The surface that this minibinder covers is made of two short helical stretches and the loops beside them, with nonpolar side chains and glycines lying among charged groups. It belongs to a dinitrogenase iron-molybdenum cofactor biosynthesis domain-containing protein from the FCB group of bacteria.

Target sequence: MKIAIPLVSGKLSSHFGHCDQFGIYEIEENKIVSTKMENPPGHEPGALPKWLKENSVTLVLAGGMGSRAQNLFESFGIHVSIGVPSWTPEEIVKAYLEDKLPIGDNICDH

Starting binder: SRRRREGRRRMNARERRRMDRFLREMYELFLERLRRKRRESGSGMSFEDARDYFMRESARDLIEYLEDDGFLYELDDDDIVRRFRRLKRQQ

Predicted structure:
């Protein structure tokens, strides 16, 4: 699986659309096997979920995203968890893999 | 980053071409998802009736996504439904 984390200044952004980079983490057997920092695509309709799908991302961990935006990401086959703390992406992924990620309401809903 | 809070604007020709491509992709995705759901659930409604019934809800989802992502164009769900109906006829 691949996890994408929207970042501002090296920490999780409060909103998926307001970020300067994405941290992309490939997970195999509950371990990180690849890490990349990527610039988001140019701003055009649907560019972000399409780009994430092209990178084989299946999960986004974000601070906030509106419910209809979440529906669009889900239509691309990208699951979204919101309420994730504004930590470094390494801290977030480690906590996620250990089932210790503190969340607002929704990261445990699958 | 800044979002405009004031009224919507018209798309230029390049923005319209990008929007048209996006809407075609979203229509095909909507149809793919609809076919899969119907296969799994065994719906009593015909595919064509279900497509027409859910088309506006799909358009509303797209409008709200576009607004949330900062695309504040003179475009509403009626415009998207008209575009989807044109795409339907081209099939």
């Amino acid at each position: 699986m691949k996890i994408a984390i929207p970042l501002v200044s090296g920490k999780l952004s409060s909103h998926f659309g307001h970020c300067d980079q994405f941290g992309i983490y490939e997970i195999e057997e509950n371990k990180i096997v690849s890490t990349k920092m990527e610039n988001p695509p140019g701003h055009e309709p649907g560019a972000l979920p399409k780009w994430l799908k092209e990178n084989s991302v299946t999960l986004v961990l974000a601070g906030g995203m509106g419910s209809r935006a979440q529906n669009l990401f889900e239509s691309f086959g990208i699951h979204v968890s919101i309420g994730v703390p504004s930590w470094t992406p390494e801290e977030i992924v480690k906590a996620y893999l250990e089932d210790k990620l503190p969340i607002g309401d929704n990261i445990c809903d699958h | 980053s800044r979002r405009r809070r004031e009224g919507r604007r018209r798309m230029n020709a390049r923005e319209r071409r990008r929007m048209d491509r996006f809407l075609r992709e979203m229509y095909e995705l909507f149809l793919e998802r609809l076919r899969r759901k119907r296969r799994e659930s065994g719906s009593g409604m015909s595919f064509e009736d279900a497509r027409d019934y859910f088309m506006r809800e799909s358009a509303r989802d797209l409008i709200e996504y576009l607004e949330d992502d900062g695309f504040l164009y003179e475009l509403d769900d009626d415009d998207i439904v008209r575009r989807f109906r044109r795409l339907k006829r081209q099939q």

The binder meets this surface with two helices and the loop that follows the second. Every structure and every verdict on binding here comes from prediction, and none has been measured.

Problem: Phe22, in the binder's first helix, rests against target Pro45 and Gly46. What happens with histidine in place of Phe22?

Solution: The mutant comes out far behind in the prediction, with no reliable placement on the target. Histidine keeps a ring but is smaller and more polar, which probably suits this proline and glycine surface poorly. Phe22 stays.

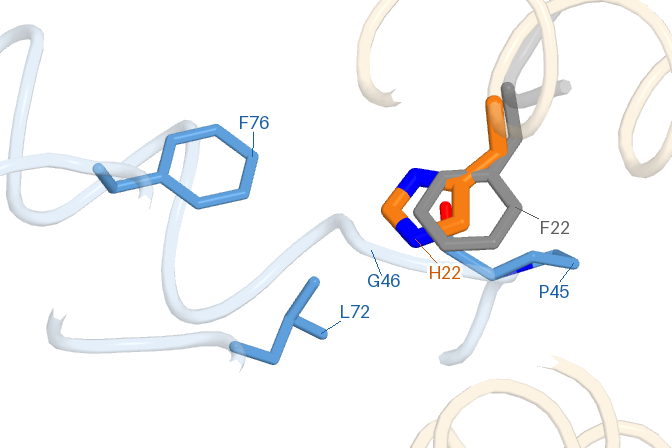
Histidine in place of Phe22, overlaid on the earlier pose near target Pro45, Gly46, Leu72 and Phe76, with the old side chain gray, the new one orange and target residues blue. The close-ups each come from a single predicted structure, whose polar contacts are dashed; the discussion ignores those that don't recur across predictions.

Problem: Phe71, in the binder loop after the second helix, lies along target His43, Glu44 and Pro45. How does leucine in place of Phe71 fare?

Solution: The prediction is about even. Leucine still meets target His43 and Glu44 but not Pro45, while binder Phe22 trades Pro45 for target Leu72 and Phe76. An aromatic ring seems optional here, though the working design keeps Phe71.

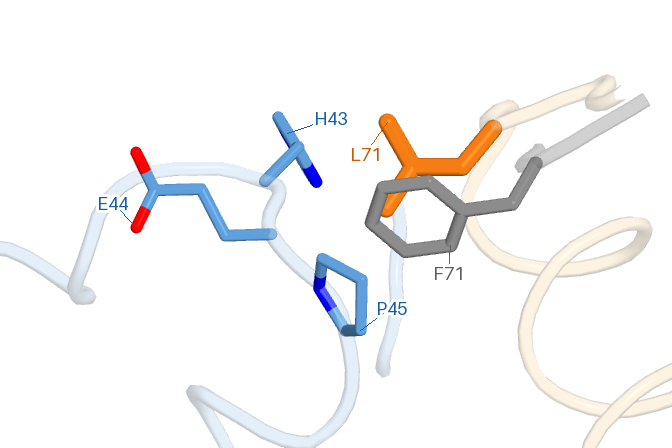
Leucine in place of Phe71, beside target His43, Glu44 and Pro45.

Problem: Gly70, in the same binder loop, only grazes target His43. What does threonine in place of Gly70 do?

Solution: It is computed to be strongly unfavorable, and no dependable pose emerges. So faint a contact cannot explain this. Perhaps the loop needs backbone angles that glycine adopts easily, or lacks room for a branched side chain. Gly70 is retained.

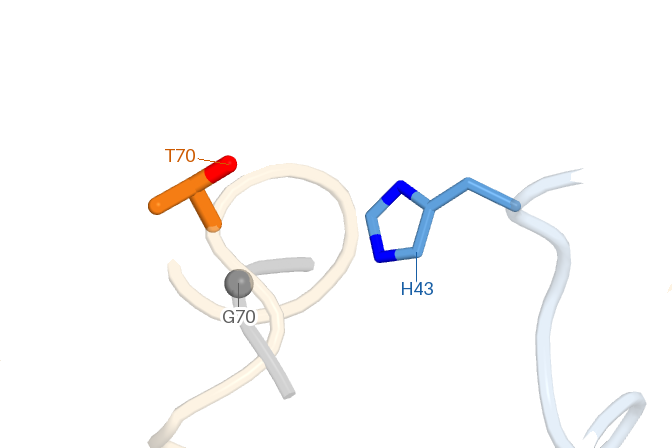
Threonine in place of Gly70, overlaid on the earlier pose beside target His43.

Problem: Tyr65, in the binder's second helix, touches target Gly46, Pro49, Ala69 and Leu72. What follows from glutamate in place of Tyr65?

Solution: This mutant falls far behind in the prediction and is set aside. Its position on the target becomes uncertain, probably because a charged group now faces a nonpolar patch that a broad ring had covered.

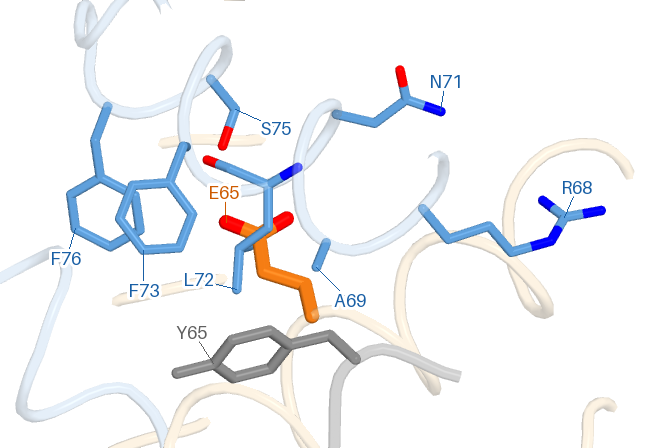
Glutamate in place of Tyr65, overlaid on the earlier pose near target Arg68, Ala69, Leu72 and Phe73.

Problem: Arg3, in a loop at the binder's amino terminus, makes no lasting contact with the target. What about serine in place of Arg3?

Solution: The mutation is computed to be neutral, as seems reasonable away from the interface. Contacts shift elsewhere, including a new hydrogen bond from binder Tyr65 to the backbone of target Gly46, but Arg3 stays.

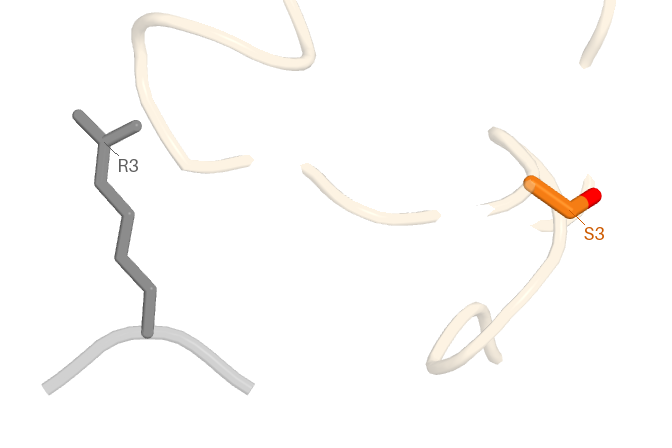
Serine in place of Arg3, with the old binder overlaid on the new pose and no target residue close enough to draw.

Problem: Arg60, in the binder's second helix, brushes target Arg68. How does lysine in place of Arg60 compare?

Solution: Lysine comes out ahead in the prediction and enters the working design. It has no stable target contact, while binder Tyr65 gains the hydrogen bond to the backbone of target Gly46. That bond also appears in the neutral Ser3 mutant, so the contacts leave the gain unexplained. Reduced repulsion between positive charges is one possibility.

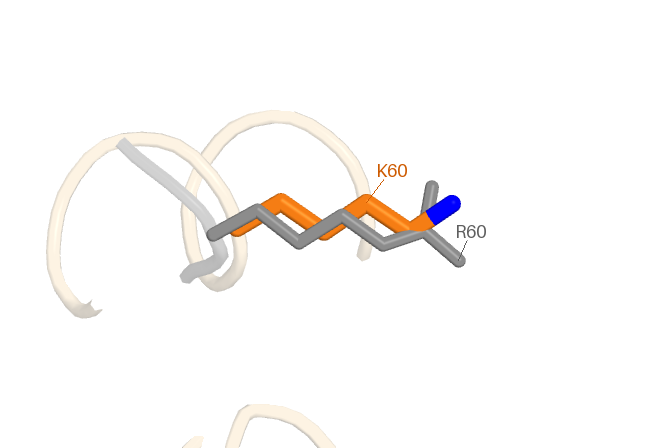
Lysine in place of Arg60, with no target residue close enough to draw.

Problem: Binder Tyr65 now hydrogen bonds to the backbone of target Gly46 and sits against Gly46, Ala69 and Leu72. What is the effect of threonine in place of Tyr65?

Solution: The change is computed to be highly unfavorable, so tyrosine remains. Threonine reaches target Ala69 and Leu72 but loses Gly46, and binder Asp68 loses a hydrogen bond to the backbone of target Gly66. Together with the glutamate result, this suggests that the site needs a large ring to span it.

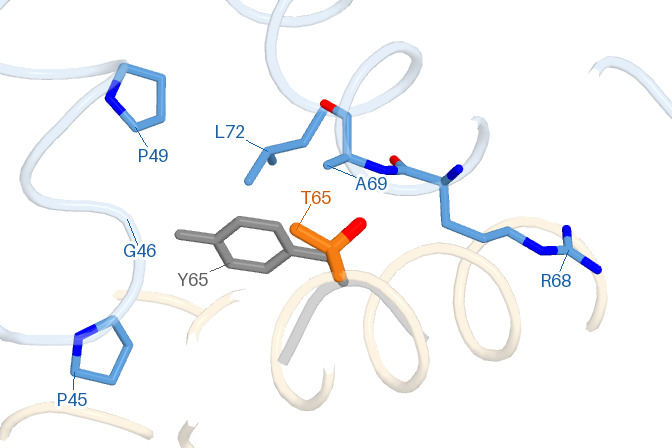
Threonine in place of Tyr65, among target Gly46, Pro49, Ala69 and Leu72.

Problem: Binder Phe71 still covers target His43, Glu44 and Pro45. Where does tryptophan in place of Phe71 land?

Solution: It lands behind in the prediction and is dropped. Tryptophan touches the same residues, and binder Met26 picks up target Leu72, so the contacts offer no clear cause. Since leucine is tolerated, the double ring may be too bulky.

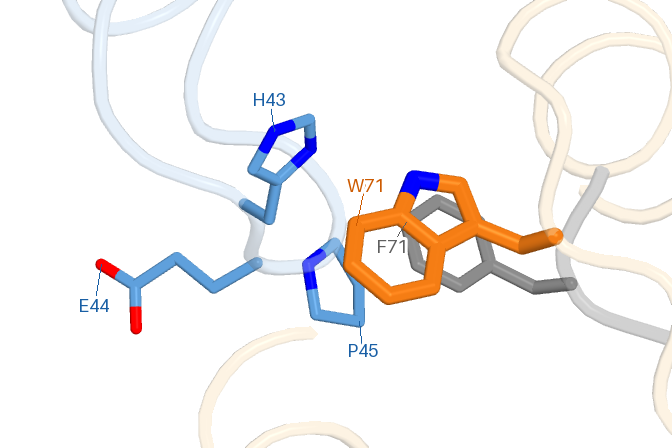
Tryptophan in place of Phe71, beside target His43, Glu44 and Pro45.

Problem: Arg18, in the binder's first helix, leans on target Glu44 and forms a salt bridge with it. What comes of alanine in place of Arg18?

Solution: The two come out level in the prediction. Alanine still touches target Glu44 without the charge pair, which suggests that this salt bridge adds little, as is common where water competes for the charges. The working design keeps Arg18.

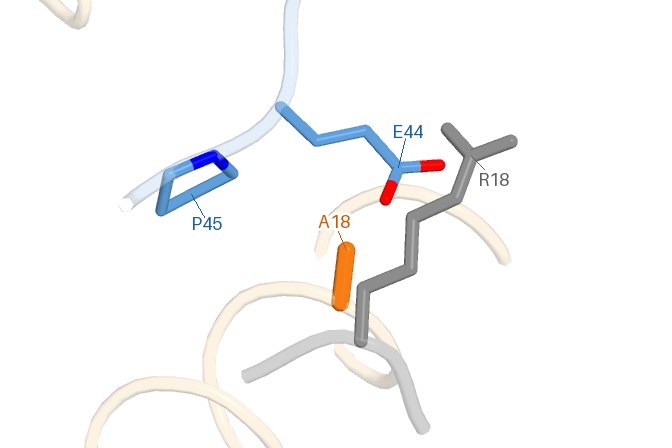
Alanine in place of Arg18, near target Glu44 and Pro45.

Problem: Arg33, further along that binder helix, contacts target Ser75 and hydrogen bonds to the backbone of target Glu74. What happens with asparagine in place of Arg33?

Solution: Asparagine is computed to be favorable and is carried forward. It hydrogen bonds to the backbone of target Ser75 and meets Phe76 and Gly77. The pose shifts: binder Met26 reaches target Gly46 and Pro49, while binder Arg18 and Met19 let go of target Glu44 and Pro45. The shorter side chain may let the helix settle closer at this end.

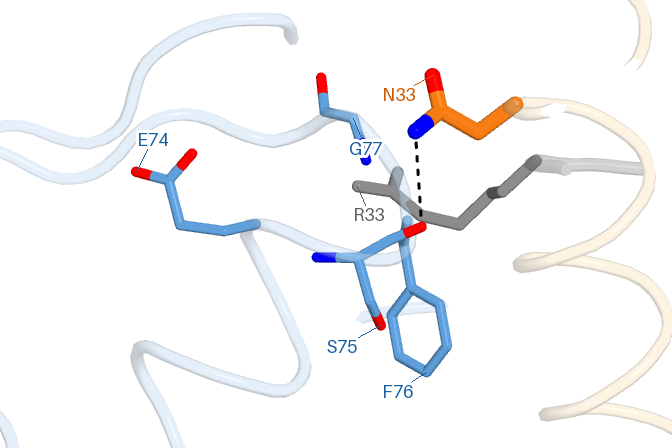
Asparagine in place of Arg33, with the old binder overlaid on the new pose, near target Glu74, Ser75, Phe76 and Gly77.

Problem: Asp69, at the end of the binder's second helix, hydrogen bonds to target His43. How does methionine in place of Asp69 fare?

Solution: The prediction puts this mutant ahead, and it becomes the working design. Methionine lies against target Phe16 and Leu48, nonpolar partners that probably suit its flexible, oily chain better than a carboxylate. Binder Arg18 also regains its salt bridge, and binder Tyr65 hydrogen bonds to the backbone of target Pro45.

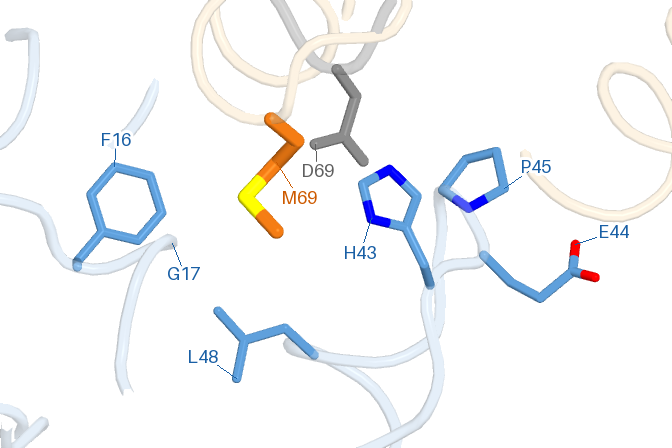
Methionine in place of Asp69, near target Phe16, His43 and Leu48.

Problem: Leu29, in the binder's first helix, touches target Pro49, Lys53 and Phe76. What does alanine in place of Leu29 do?

Solution: The computed result hardly changes, and Leu29 is kept. Alanine holds only target Phe76, but binder Phe22 gains target Pro49 and Leu72, so rearranged packing may make up for the lost bulk.

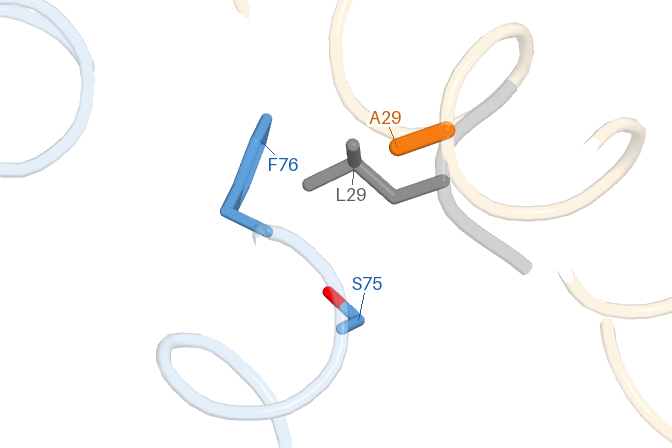
Alanine in place of Leu29, with the old binder overlaid on the new pose, near target Ser75 and Phe76.

Problem: Binder Asn33 hydrogen bonds to the backbone of target Ser75 and rests on Ser75 and Phe76. What about tyrosine in place of Asn33?

Solution: Tyrosine is computed to be unfavorable, so Asn33 stays. The ring finds no consistent partner and the hydrogen bond disappears. Like arginine, it may be too large for a spot that a short amide fits.

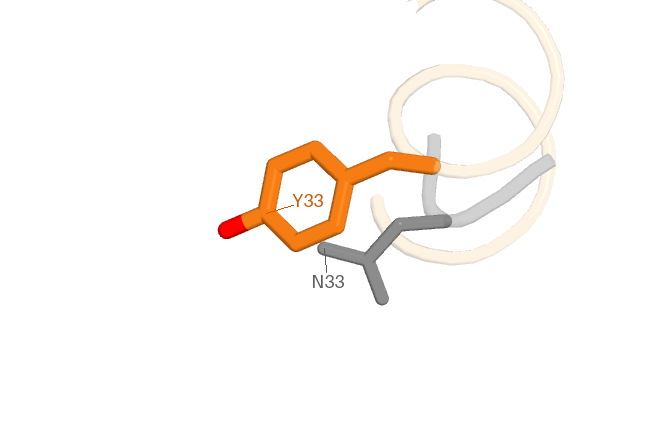
Tyrosine in place of Asn33, with the old binder overlaid on the new pose and no target residue close enough to draw.

Problem: Binder Arg18 now touches target Glu44 and Pro45, with a salt bridge to Glu44. How does tyrosine in place of Arg18 compare?

Solution: It comes out behind in the prediction and is not adopted. Tyrosine touches only target Glu44, which loses its salt bridges to both Arg18 and Arg21 of the binder. Alanine is tolerated in an earlier working design, so the rigid ring or the combined loss may matter more than one missing charge.

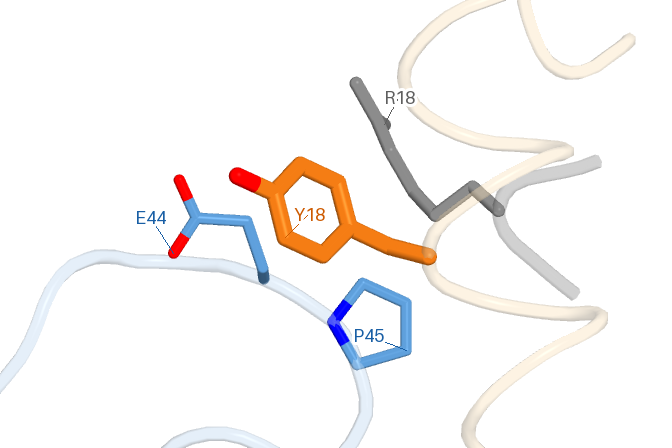
Tyrosine in place of Arg18, near target Glu44 and Pro45.

Problem: Asp68, in the binder's second helix, makes only glancing contact with target Gly66 and Ala69. What follows from glutamate in place of Asp68?

Solution: The mutation is computed to be favorable and joins the working design. Glutamate hydrogen bonds to target His15 and the backbone of Gly66, and lies against target Phe16. Its extra methylene probably supplies the reach. Nearby, binder Tyr65 also meets target Phe16, and binder Glu64 bonds to the backbone of target Ser67.

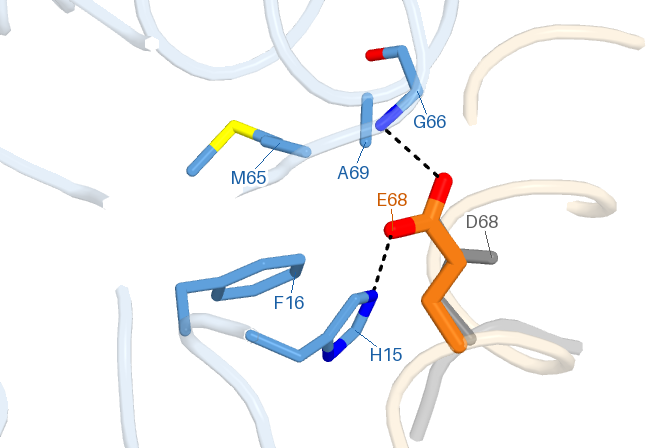
Glutamate in place of Asp68, near target His15, Phe16 and Gly66.

Problem: Binder Phe71 remains against target His43, Glu44 and Pro45. What is the effect of aspartate in place of Phe71?

Solution: Aspartate trails in the prediction, and Phe71 stays. A hydrogen bond to target His43 replaces the ring's packing. This is probably a poor trade, especially with a negative charge brought near target Glu44.

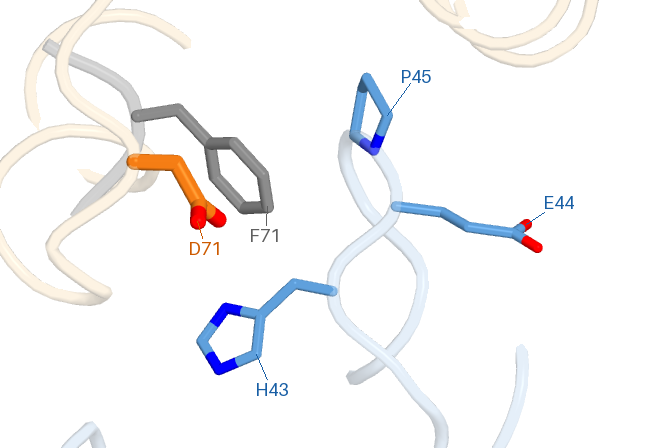
Aspartate in place of Phe71, beside target His43, Glu44 and Pro45.

Problem: Glu64, in the binder's second helix, touches target Gly66 and Arg68 and hydrogen bonds to the backbone of target Ser67, Arg68 and Ala69. What happens with arginine in place of Glu64?

Solution: The prediction is roughly a tie, leaving Glu64 in the working design. Arginine loses those bonds and lies against the like-charged target Arg68, while binder Leu66 gains target Pro45. The contacts do not explain why this costs so little.

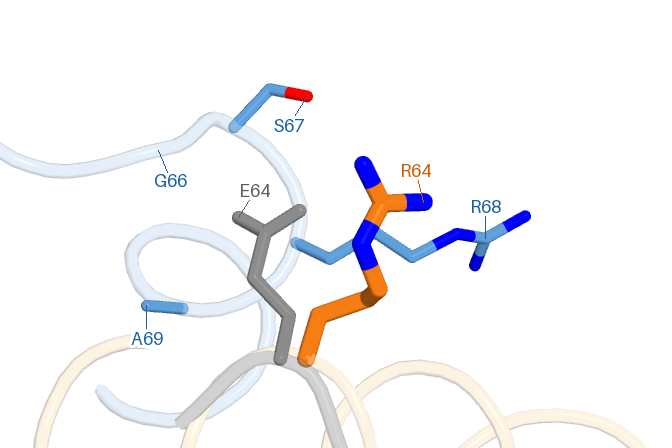
Arginine in place of Glu64, near target Gly66, Ser67, Arg68 and Ala69.

Problem: In the binder's first helix, Leu29 touches target Pro49, Lys53 and Phe76, while Arg35 has no regular target partner. In the second, Leu62 meets target Leu72, and Glu68 engages target His15, Phe16 and Gly66. How does a mutant fare with valine in place of Leu29, proline in place of Arg35, isoleucine in place of Leu62 and leucine in place of Glu68?

Solution: Together they come out ahead in the prediction, and all are kept. Val29 rests on target Ser75 and Phe76, Pro35 has no steady partner, and Ile62 keeps target Leu72. Leu68 gives up the hydrogen bonds and sits against target Phe16 and Met65. That nonpolar contact may help, but no single mutation can be credited, and proline usually strains a helix.

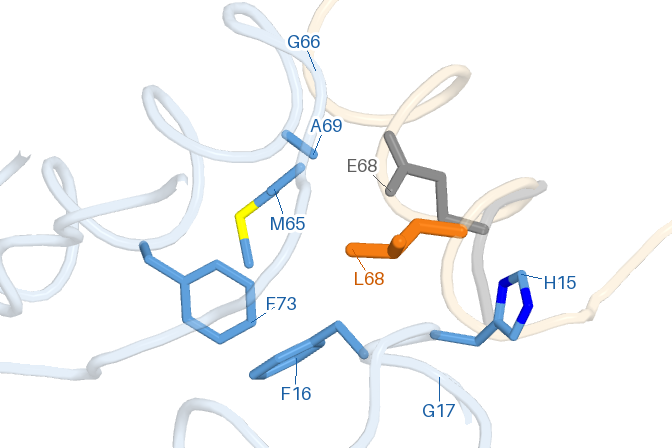
Leucine in place of Glu68, near target His15, Phe16, Met65 and Gly66.

This mutant is the best of the series and comes out far ahead of the start in the prediction. It carries Val29, Asn33, Pro35, Lys60, Ile62, Leu68 and Met69, and its interface is modelled with confidence.

Final binder: SRRRREGRRRMNARERRRMDRFLREMYEVFLENLPRKRRESGSGMSFEDARDYFMRESAKDIIEYLELMGFLYELDDDDIVRRFRRLKRQQ

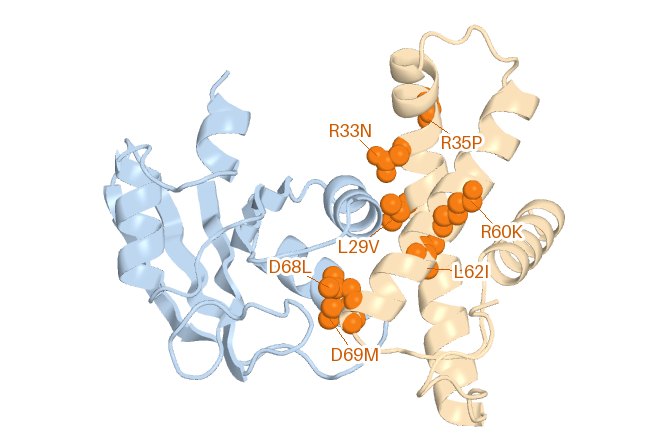
The whole final complex, with the target pale blue, the binder pale orange and the side chains that differ from the start as orange spheres.

Against this target, the predictions favor a largely nonpolar center: binder Phe22 on target Pro45 and Gly46, and binder Tyr65 spanning target Pro45, Pro49, Ala69, Leu72 and Phe73. In the binder's loop they favor glycine at 70 and a moderately sized nonpolar residue, phenylalanine or leucine, at 71.

Around that center, they favor binder side chains that reach target Phe16, namely methionine at 69 and glutamate or leucine at 68, the leucine tested only alongside other mutations. They also prefer a short asparagine at binder position 33, bonded to the backbone of target Ser75, and lysine over arginine at binder position 60. Alanine at binder position 18 or 29, or arginine at 64, makes little computed difference.

The binder substitutions that the predictions advise against are histidine at 22, glutamate or threonine at 65, threonine at 70, an oversized or acidic residue at 71, and a bulky tyrosine at 18 or 33.